The target is S-adenosylmethionine decarboxylase from Chitinophaga: MQYQPGLHLLTTVYSPRIDLLQHSSYWKTFIQGQIDQHQLTAVGHNIHDFPGGGFTAVHCLTESHVSIHTWPEYGLCTCDVFLSNFRKNNDLITEAIMQEILRFFEATRHESHSLRR

The starting binder is a nanobody (VHH): QVQLVESGGGMVQPGGSLRLSCAASGFTSDKLAMLWVRRAPGKGPEWVSTISYDGGLKSYAESVEGRFTISRDNAKNTLYLQMNSLKPEDTALYYCAKPDVDDDGNVKIYWGQGTQVTVSS

The predicted pose of the binder on its target:
């Protein structure tokens, strides 16, 4: 069986929703909903809320991962979504999750890059 | 020109109360979140509380939960922080902050000059 590269989306999200960038509580509910909706399987996560505001998170999936780091002082976050294509093509799910991240933050601008790996 | 002006600080005994205000003007949108940040002597900034534009989402740092209440009056473009059961560790310069968005979708956070709160016996 030959390795099939997955789609890795990397995005800087500009968001005026400073309330959502400041603390991980709403992000946690949102991302779990995306994992459930797309029938992905979480195997663990690490989330840290900074005392000065903002958070960083990595969500480990059987399919690969989602990560985010917020910068409320700059009105932005950096995030990435990477799902493997081992048994099925997950490209549309990867794109759907990124679009919902943009919607969740009510993005006013974004800068996206895609990679195959 | 965007402007944020905090007021309502002062000296108070432990257990006392203060209400801070922040008047906002010059912003292109009033439909954005506002927040309070404080800076104690010799320390870096500490996020205190954030409120969504419609007041429906409020969050607080663990250190102030249950004692502080954030609110806003959008008709007056004013943010409030009701601080109850004040402790010496609440002594800090309290800043109001608000984002704005330019025509290109860039976000910039604006800060006031702060209002001093001192809690001492």
């Amino acid at each position: 069986m030959q390795y099939q590269p997955g789609l890795h989306l990397l995005t800087t999200v500009y968001s005026p929703r400073i309330d959502l960038l400041q603390h991980s509580s709403y992000w946690k509910t949102f991302i779990q909903g995306q994992i459930d909706q797309h029938q992905l399987t979480a195997v663990g996560h690490n989330i840290h809320d900074f005392p000065g505001g903002g958070f960083t998170a990595v969500h480990c999936l059987t399919e690969s991962h989602v990560s985010i780091h917020t910068w409320p002082e700059y009105g932005l976050c950096t995030c990435d979504v990477f799902l493997s294509n081992f048994r099925k093509n997950n490209d549309l799910i990867t794109e759907a999750i990124m679009q919902e991240i943009l919607r969740f933050f009510e993005a006013t601008r974004h800068e996206s890059h895609s990679l195959r790996r | 020109q965007v402007q944020l002006v905090e007021s309502g600080g002062g000296m108070v005994q432990p257990g006392g109360s203060l209400r801070l205000s922040c008047a906002a003007s010059g912003f292109t949108s009033d439909k954005l979140a506002m927040l309070w940040v404080r800076r104690a002597p010799g320390k870096g900034p500490e996020w205190v509380s954030t409120i969504s534009y419609d007041g429906g989402l409020k969050s607080y740092a663990e250190s102030v939960e249950g004692r502080f209440t954030i609110s806003r009056d959008n008709a007056k473009n004013t943010l409030y922080l009701q601080m109850n059961s004040l402790k010496p560790e609440d002594t800090a310069l309290y800043y109001c902050a608000k984002p704005d968005v330019d025509d290109d979708g860039n976000v910039k956070i604006y800060w006031g000059q702060g209002t001093q709160v001192t809690v001492s016996s």

The site centres on target P16, I18 and D19, which meet binder L32, A33, L35, T50 and several CDR3 residues. On one side, binder W47 and L57 cover the helical target residues Q22, H23 and Y26. On the other, CDR3 reaches the target strand residues Y14, S15, T108 and R109.

All structures and binding effects here are inferred by computation, not observed. Numbering is sequential along each chain and follows no antibody scheme. Residues belong to the binder unless marked as the target's. Each variant is built on and compared with the reference, the best design so far.

## Variant 1: L32V+K58R

Relative to the reference, L32V+K58R is predicted to bind worse. L32 in CDR1 rests against target P16, while K58 in CDR2 only grazes target Y26. The shorter valine may fall short of the proline ring, but the variant has no reliable pose to confirm this.

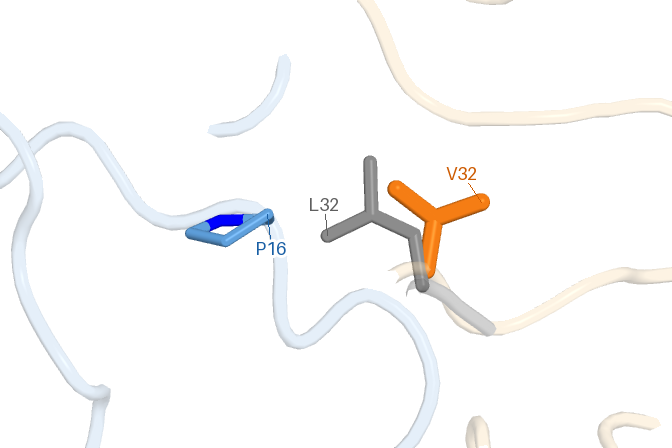
L32V is overlaid on the reference pose near target P16, with the old side chain gray, the new one orange and target residues blue. These views use one predicted model apiece and draw its polar contacts as dashes; the description keeps to bonds found in a majority of the models.

## Variant 2: N106E+V107Q

Modelling of N106E+V107Q against the target places it far below the reference. In CDR3, N106 hydrogen-bonds to target R109, and V107 sits among target Y14, S15, P16 and G75. The new contacts are uncertain. Glutamate could in principle pair with the arginine, but burying a polar glutamine in place of valine may cost more.

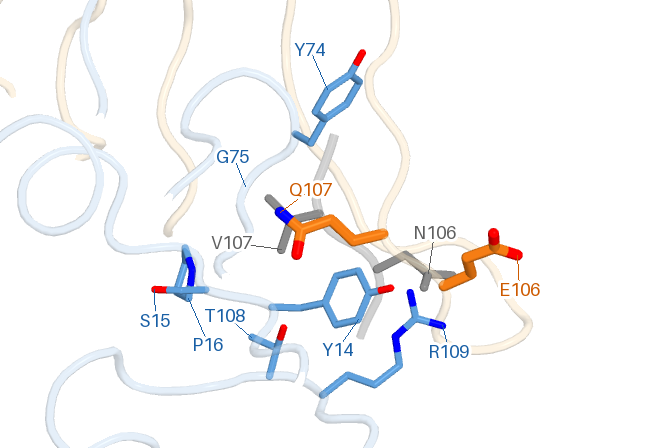
V107Q and N106E are shown with target Y14, S15, P16, G75 and R109.

## Variant 3: A33R+G105Q

For the A33R+G105Q variant, the computed strength of binding shrinks sharply. A33 lies against target D19, and G105 makes a backbone hydrogen bond to target T108. No dependable pose emerges. Arginine may be too large for the alanine's space despite complementing the aspartate's charge, and losing glycine may strain CDR3.

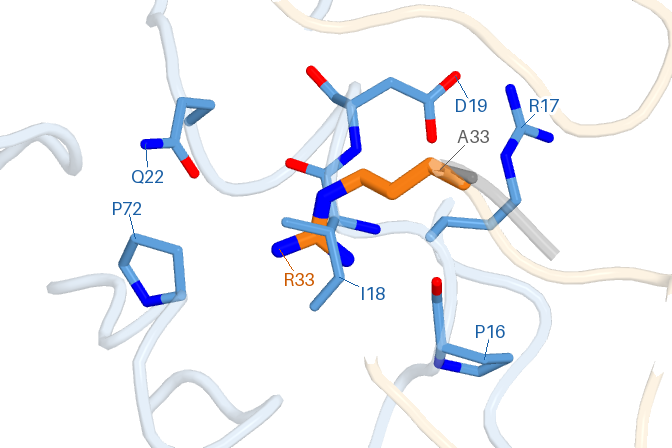
A33R is laid onto the reference pose beside target R17, I18, D19 and Q22.

## Variant 4: L32M+I109R

Introduced into the binder, L32M+I109R gives a predicted affinity that is severely compromised. L32 and I109 make nonpolar contacts with target P16 and I18, respectively. Methionine keeps that character, so a charge beside target I18 is the more obvious suspect, although the variant cannot be placed reliably and neither substitution is tested alone.

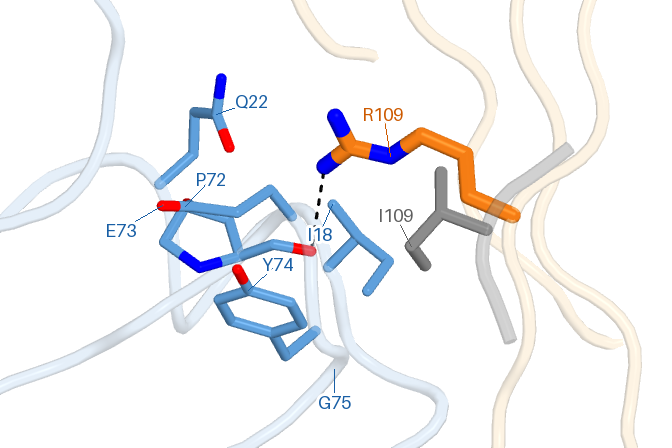
I109R is shown with target I18, P72, E73 and G75.

## Variant 5: L57F+D104S

With L57F+D104S, the binder is expected to bind the target less avidly. L57 contacts target Y26, and D104 lies at the fringe of target R109. The geometry of the variant is unresolved. A rigid ring may fit the tyrosine less well than leucine does, and serine removes a negative charge near the arginine.

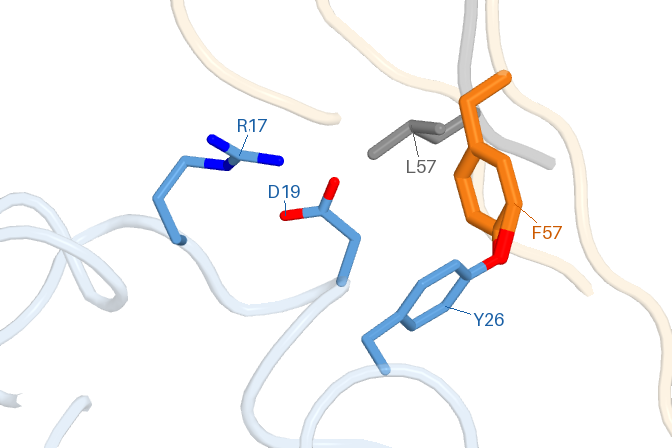
L57F is shown with target R17, D19 and Y26.

## Variant 6: S52H+V107L

Swapped into the reference, S52H+V107L greatly impairs modelled binding. S52 lightly touches target D19, while V107 nestles against target Y14, S15, P16 and G75. Both replacements add bulk, which suggests crowding, though there is no trustworthy pose in which to locate a clash.

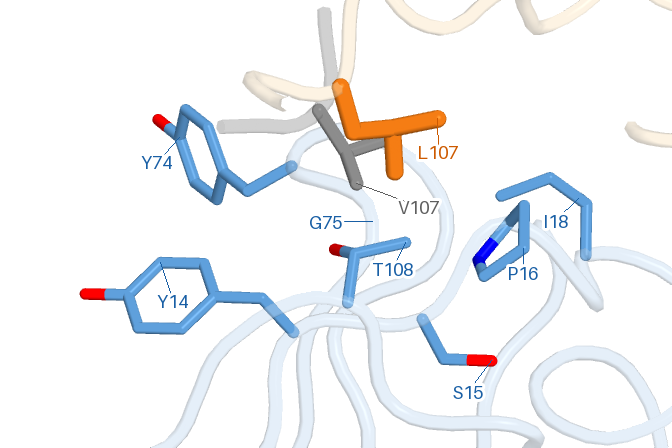
V107L is shown with target Y14, S15, P16 and G75.

## Variant 7: G56D+K108S

Relative to the reference, G56D+K108S is predicted to bind better. Neither position holds a steady target contact before or after. Elsewhere, V107 loses its packing against target G75, as does I109 against target I18, so the contacts do not explain the gain. A change in net charge or loop shape may contribute. Both substitutions are carried forward as the first change to the reference.

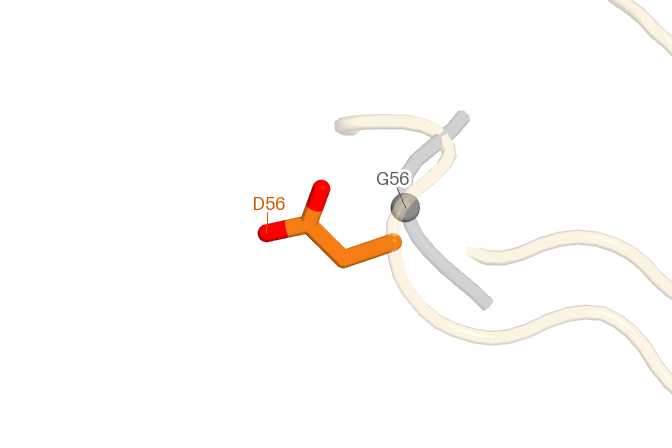
G56D is shown with no target residue close enough to be drawn.

## Variant 8: L35S+V101Y

Modelling places L35S+V101Y far below the reference. L35 meets target I18, and V101 spans target P16 and T108. Serine probably strips nonpolar cover from the isoleucine, while tyrosine may overfill the valine's space. With no settled pose, either could be responsible.

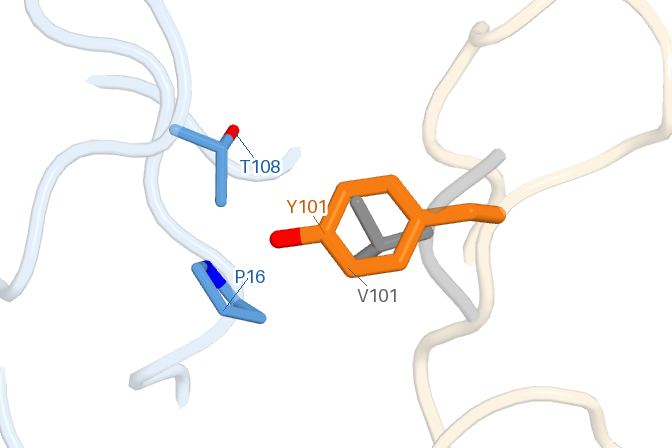
V101Y is overlaid on the reference pose with target P16 and T108.

## Variant 9: A33Y+S59Q

For A33Y+S59Q, the predicted strength of binding falls steeply. A33 abuts target D19, whereas S59 only brushes target Y26, and the replacements cannot be positioned with confidence. Tyrosine and arginine at position 33 differ in chemistry but share bulk, which is consistent with a size limit there.

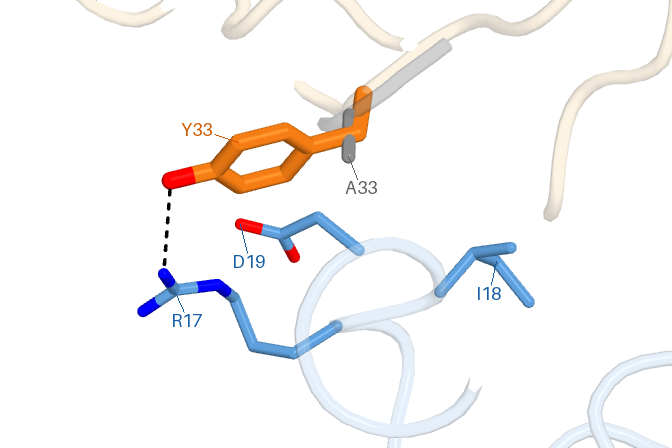
A33Y is shown with target R17, I18 and D19.

## Variant 10: L35N+G105Q

Introduced into the binder, L35N+G105Q gives a much reduced computed affinity. The reference has L35 against target I18 and a backbone hydrogen bond from G105 to target T108, while the variant has no clear binding mode. Asparagine is close to leucine in size, so its polarity may be the problem. However, G105Q also appears in variant 3 and could account for the loss.

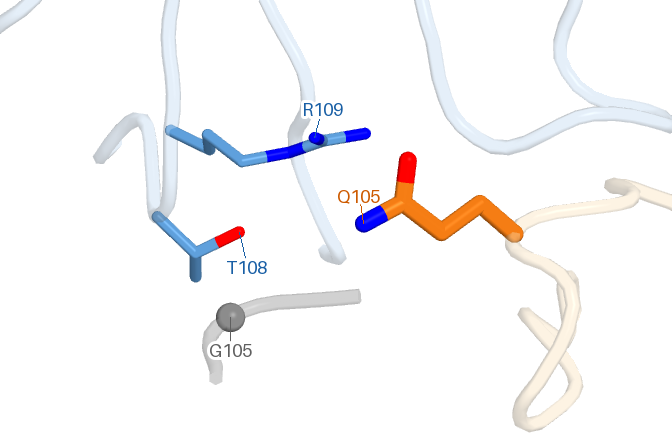
G105Q is laid onto the reference pose with target T108 and R109.

## Variant 11: V101L+D104W

With V101L+D104W, the binder is expected to hold the target far less avidly. V101 contacts target P16 and T108, and D104 only just reaches target R109. The new arrangement is uncertain. Leucine may crowd the valine's position, or tryptophan may disturb the loop while removing its charge near the arginine.

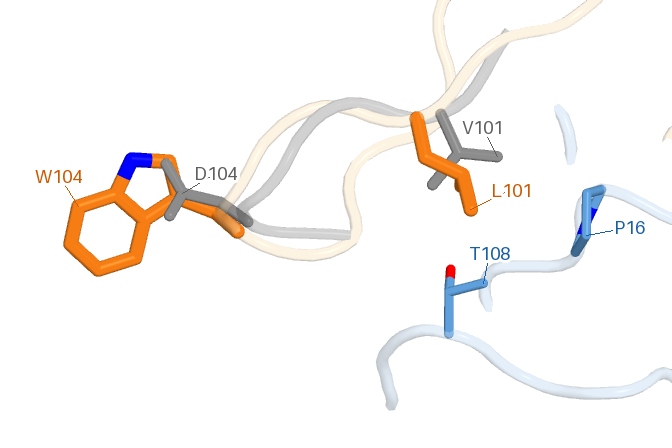
V101L and D104W are shown with target P16 and T108.

## Variant 12: S59E+I109L

Swapped into the reference, S59E+I109L strongly impairs predicted binding. S59 skims target Y26, and I109 now has only glancing contact with target I18, P72, E73 and G75. These light contacts do not explain so large a loss, and the variant offers no reliable pose for comparison.

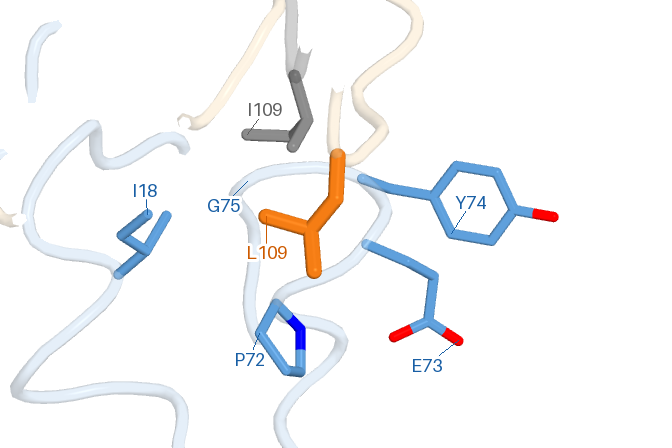
I109L is overlaid on the reference pose with target I18, P72, E73 and G75.

## Variant 13: N106L+I109V

Relative to the reference, N106L+I109V is computed to bind better. N106 only grazes target R109 in this reference, whereas L106 lies against both target Y14 and R109. Leucine plausibly suits the aromatic ring and the aliphatic stem of the arginine. V109 settles against target E73, replacing the isoleucine's loose contacts.

D104 also gains a backbone hydrogen bond to target R109, and V107 regains target G75. This suggests a better seated CDR3, though the credit cannot be divided. Both substitutions join the reference.

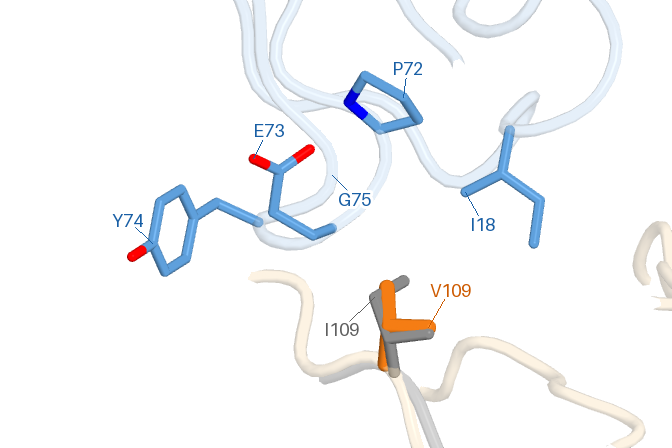
I109V is shown with target I18, P72, E73 and G75.

## Variant 14: D30N+V109F

Modelling of D30N+V109F places it above the reference. Position 30 has no steady target contact as either residue. F109 exchanges the valine's contact with target E73 for one with target I18, probably because the larger ring can reach this nonpolar side chain.

T50 gains packing against target I18 and a hydrogen bond to target Q22. W47 picks up target G53 but loses a backbone hydrogen bond with target P51, and V107 loses target Y14. The gain may come from this wider adjustment, and both substitutions are retained.

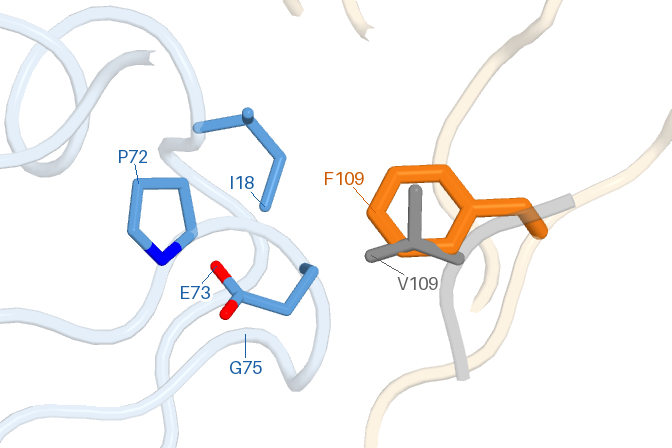
V109F is shown with target I18, P72, E73 and G75.

## Variant 15: S59R+G105A

For S59R+G105A, the modelled strength of binding drops sharply. S59 now sits at the edge of target Q22 and H23, and G105 keeps its backbone hydrogen bond to target T108. The variant's contacts cannot be assigned. Arginine may crowd the helix, or even a methyl group at position 105 may disfavor the required backbone shape.

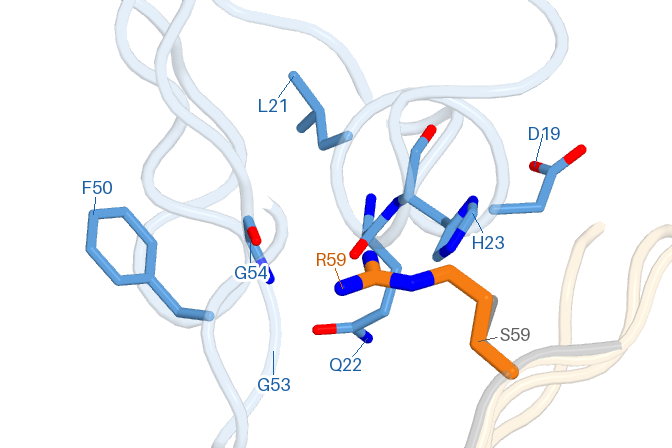
S59R is laid onto the reference pose near target D19, Q22, H23 and G53.

## Variant 16: P99W+L106F

Introduced into the binder, P99W+L106F gives a far lower predicted affinity. P99 fits against target P16 and I18, and L106 against target Y14 and R109. No convincing pose is found. Both aromatic residues add volume to occupied positions, and removing proline may also loosen the base of CDR3.

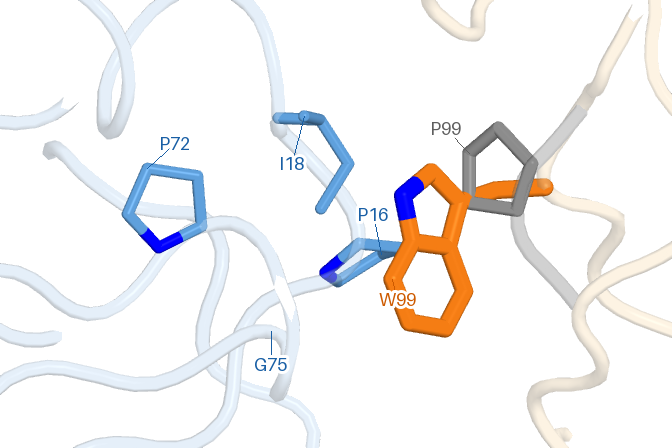
P99W is overlaid on the reference pose with target P16, I18, P72 and G75.

## Final design and target preferences

The best design is variant 14, which carries D30N+G56D+N106L+K108S+I109F relative to the start. It is predicted to bind far better than the starting binder, and its interface is modelled with confidence.

Its sequence is: QVQLVESGGGMVQPGGSLRLSCAASGFTSNKLAMLWVRRAPGKGPEWVSTISYDGDLKSYAESVEGRFTISRDNAKNTLYLQMNSLKPEDTALYYCAKPDVDDDGLVSFYWGQGTQVTVSS

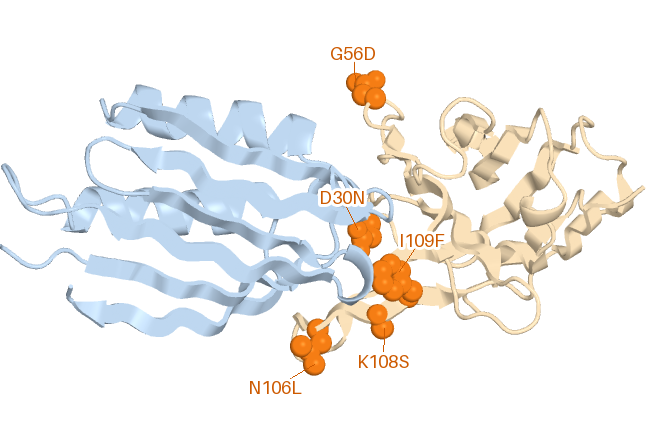
The final complex is shown with the target pale blue, the binder pale orange and side chains that differ from the start as orange spheres.

Because all substitutions come in pairs, preferences at single positions are inferences. The predictions favor close nonpolar cover of target P16 and I18, supplied by L32, L35, P99, V101, V107 and F109. Position 109 accepts valine or phenylalanine, but the leucine variant fares poorly, so nonpolar character alone is no guarantee.

On the helical side, the favored design places small A33, T50 and S52 against target D19, with T50 hydrogen-bonded to target Q22 and L57 on target Y26. The framework contributes W47 against target Q22, G52 and G53, and a backbone hydrogen bond from E62 to target P51. On the strand side, L106 covers target Y14 and R109, while D104 and G105 form backbone hydrogen bonds to target R109 and T108, respectively.

The predictions favor keeping glycine at 105 and serine at 59, and avoiding added bulk at 33, 99, 101 and 107, polar residues at 35 and 107, and arginine at 109.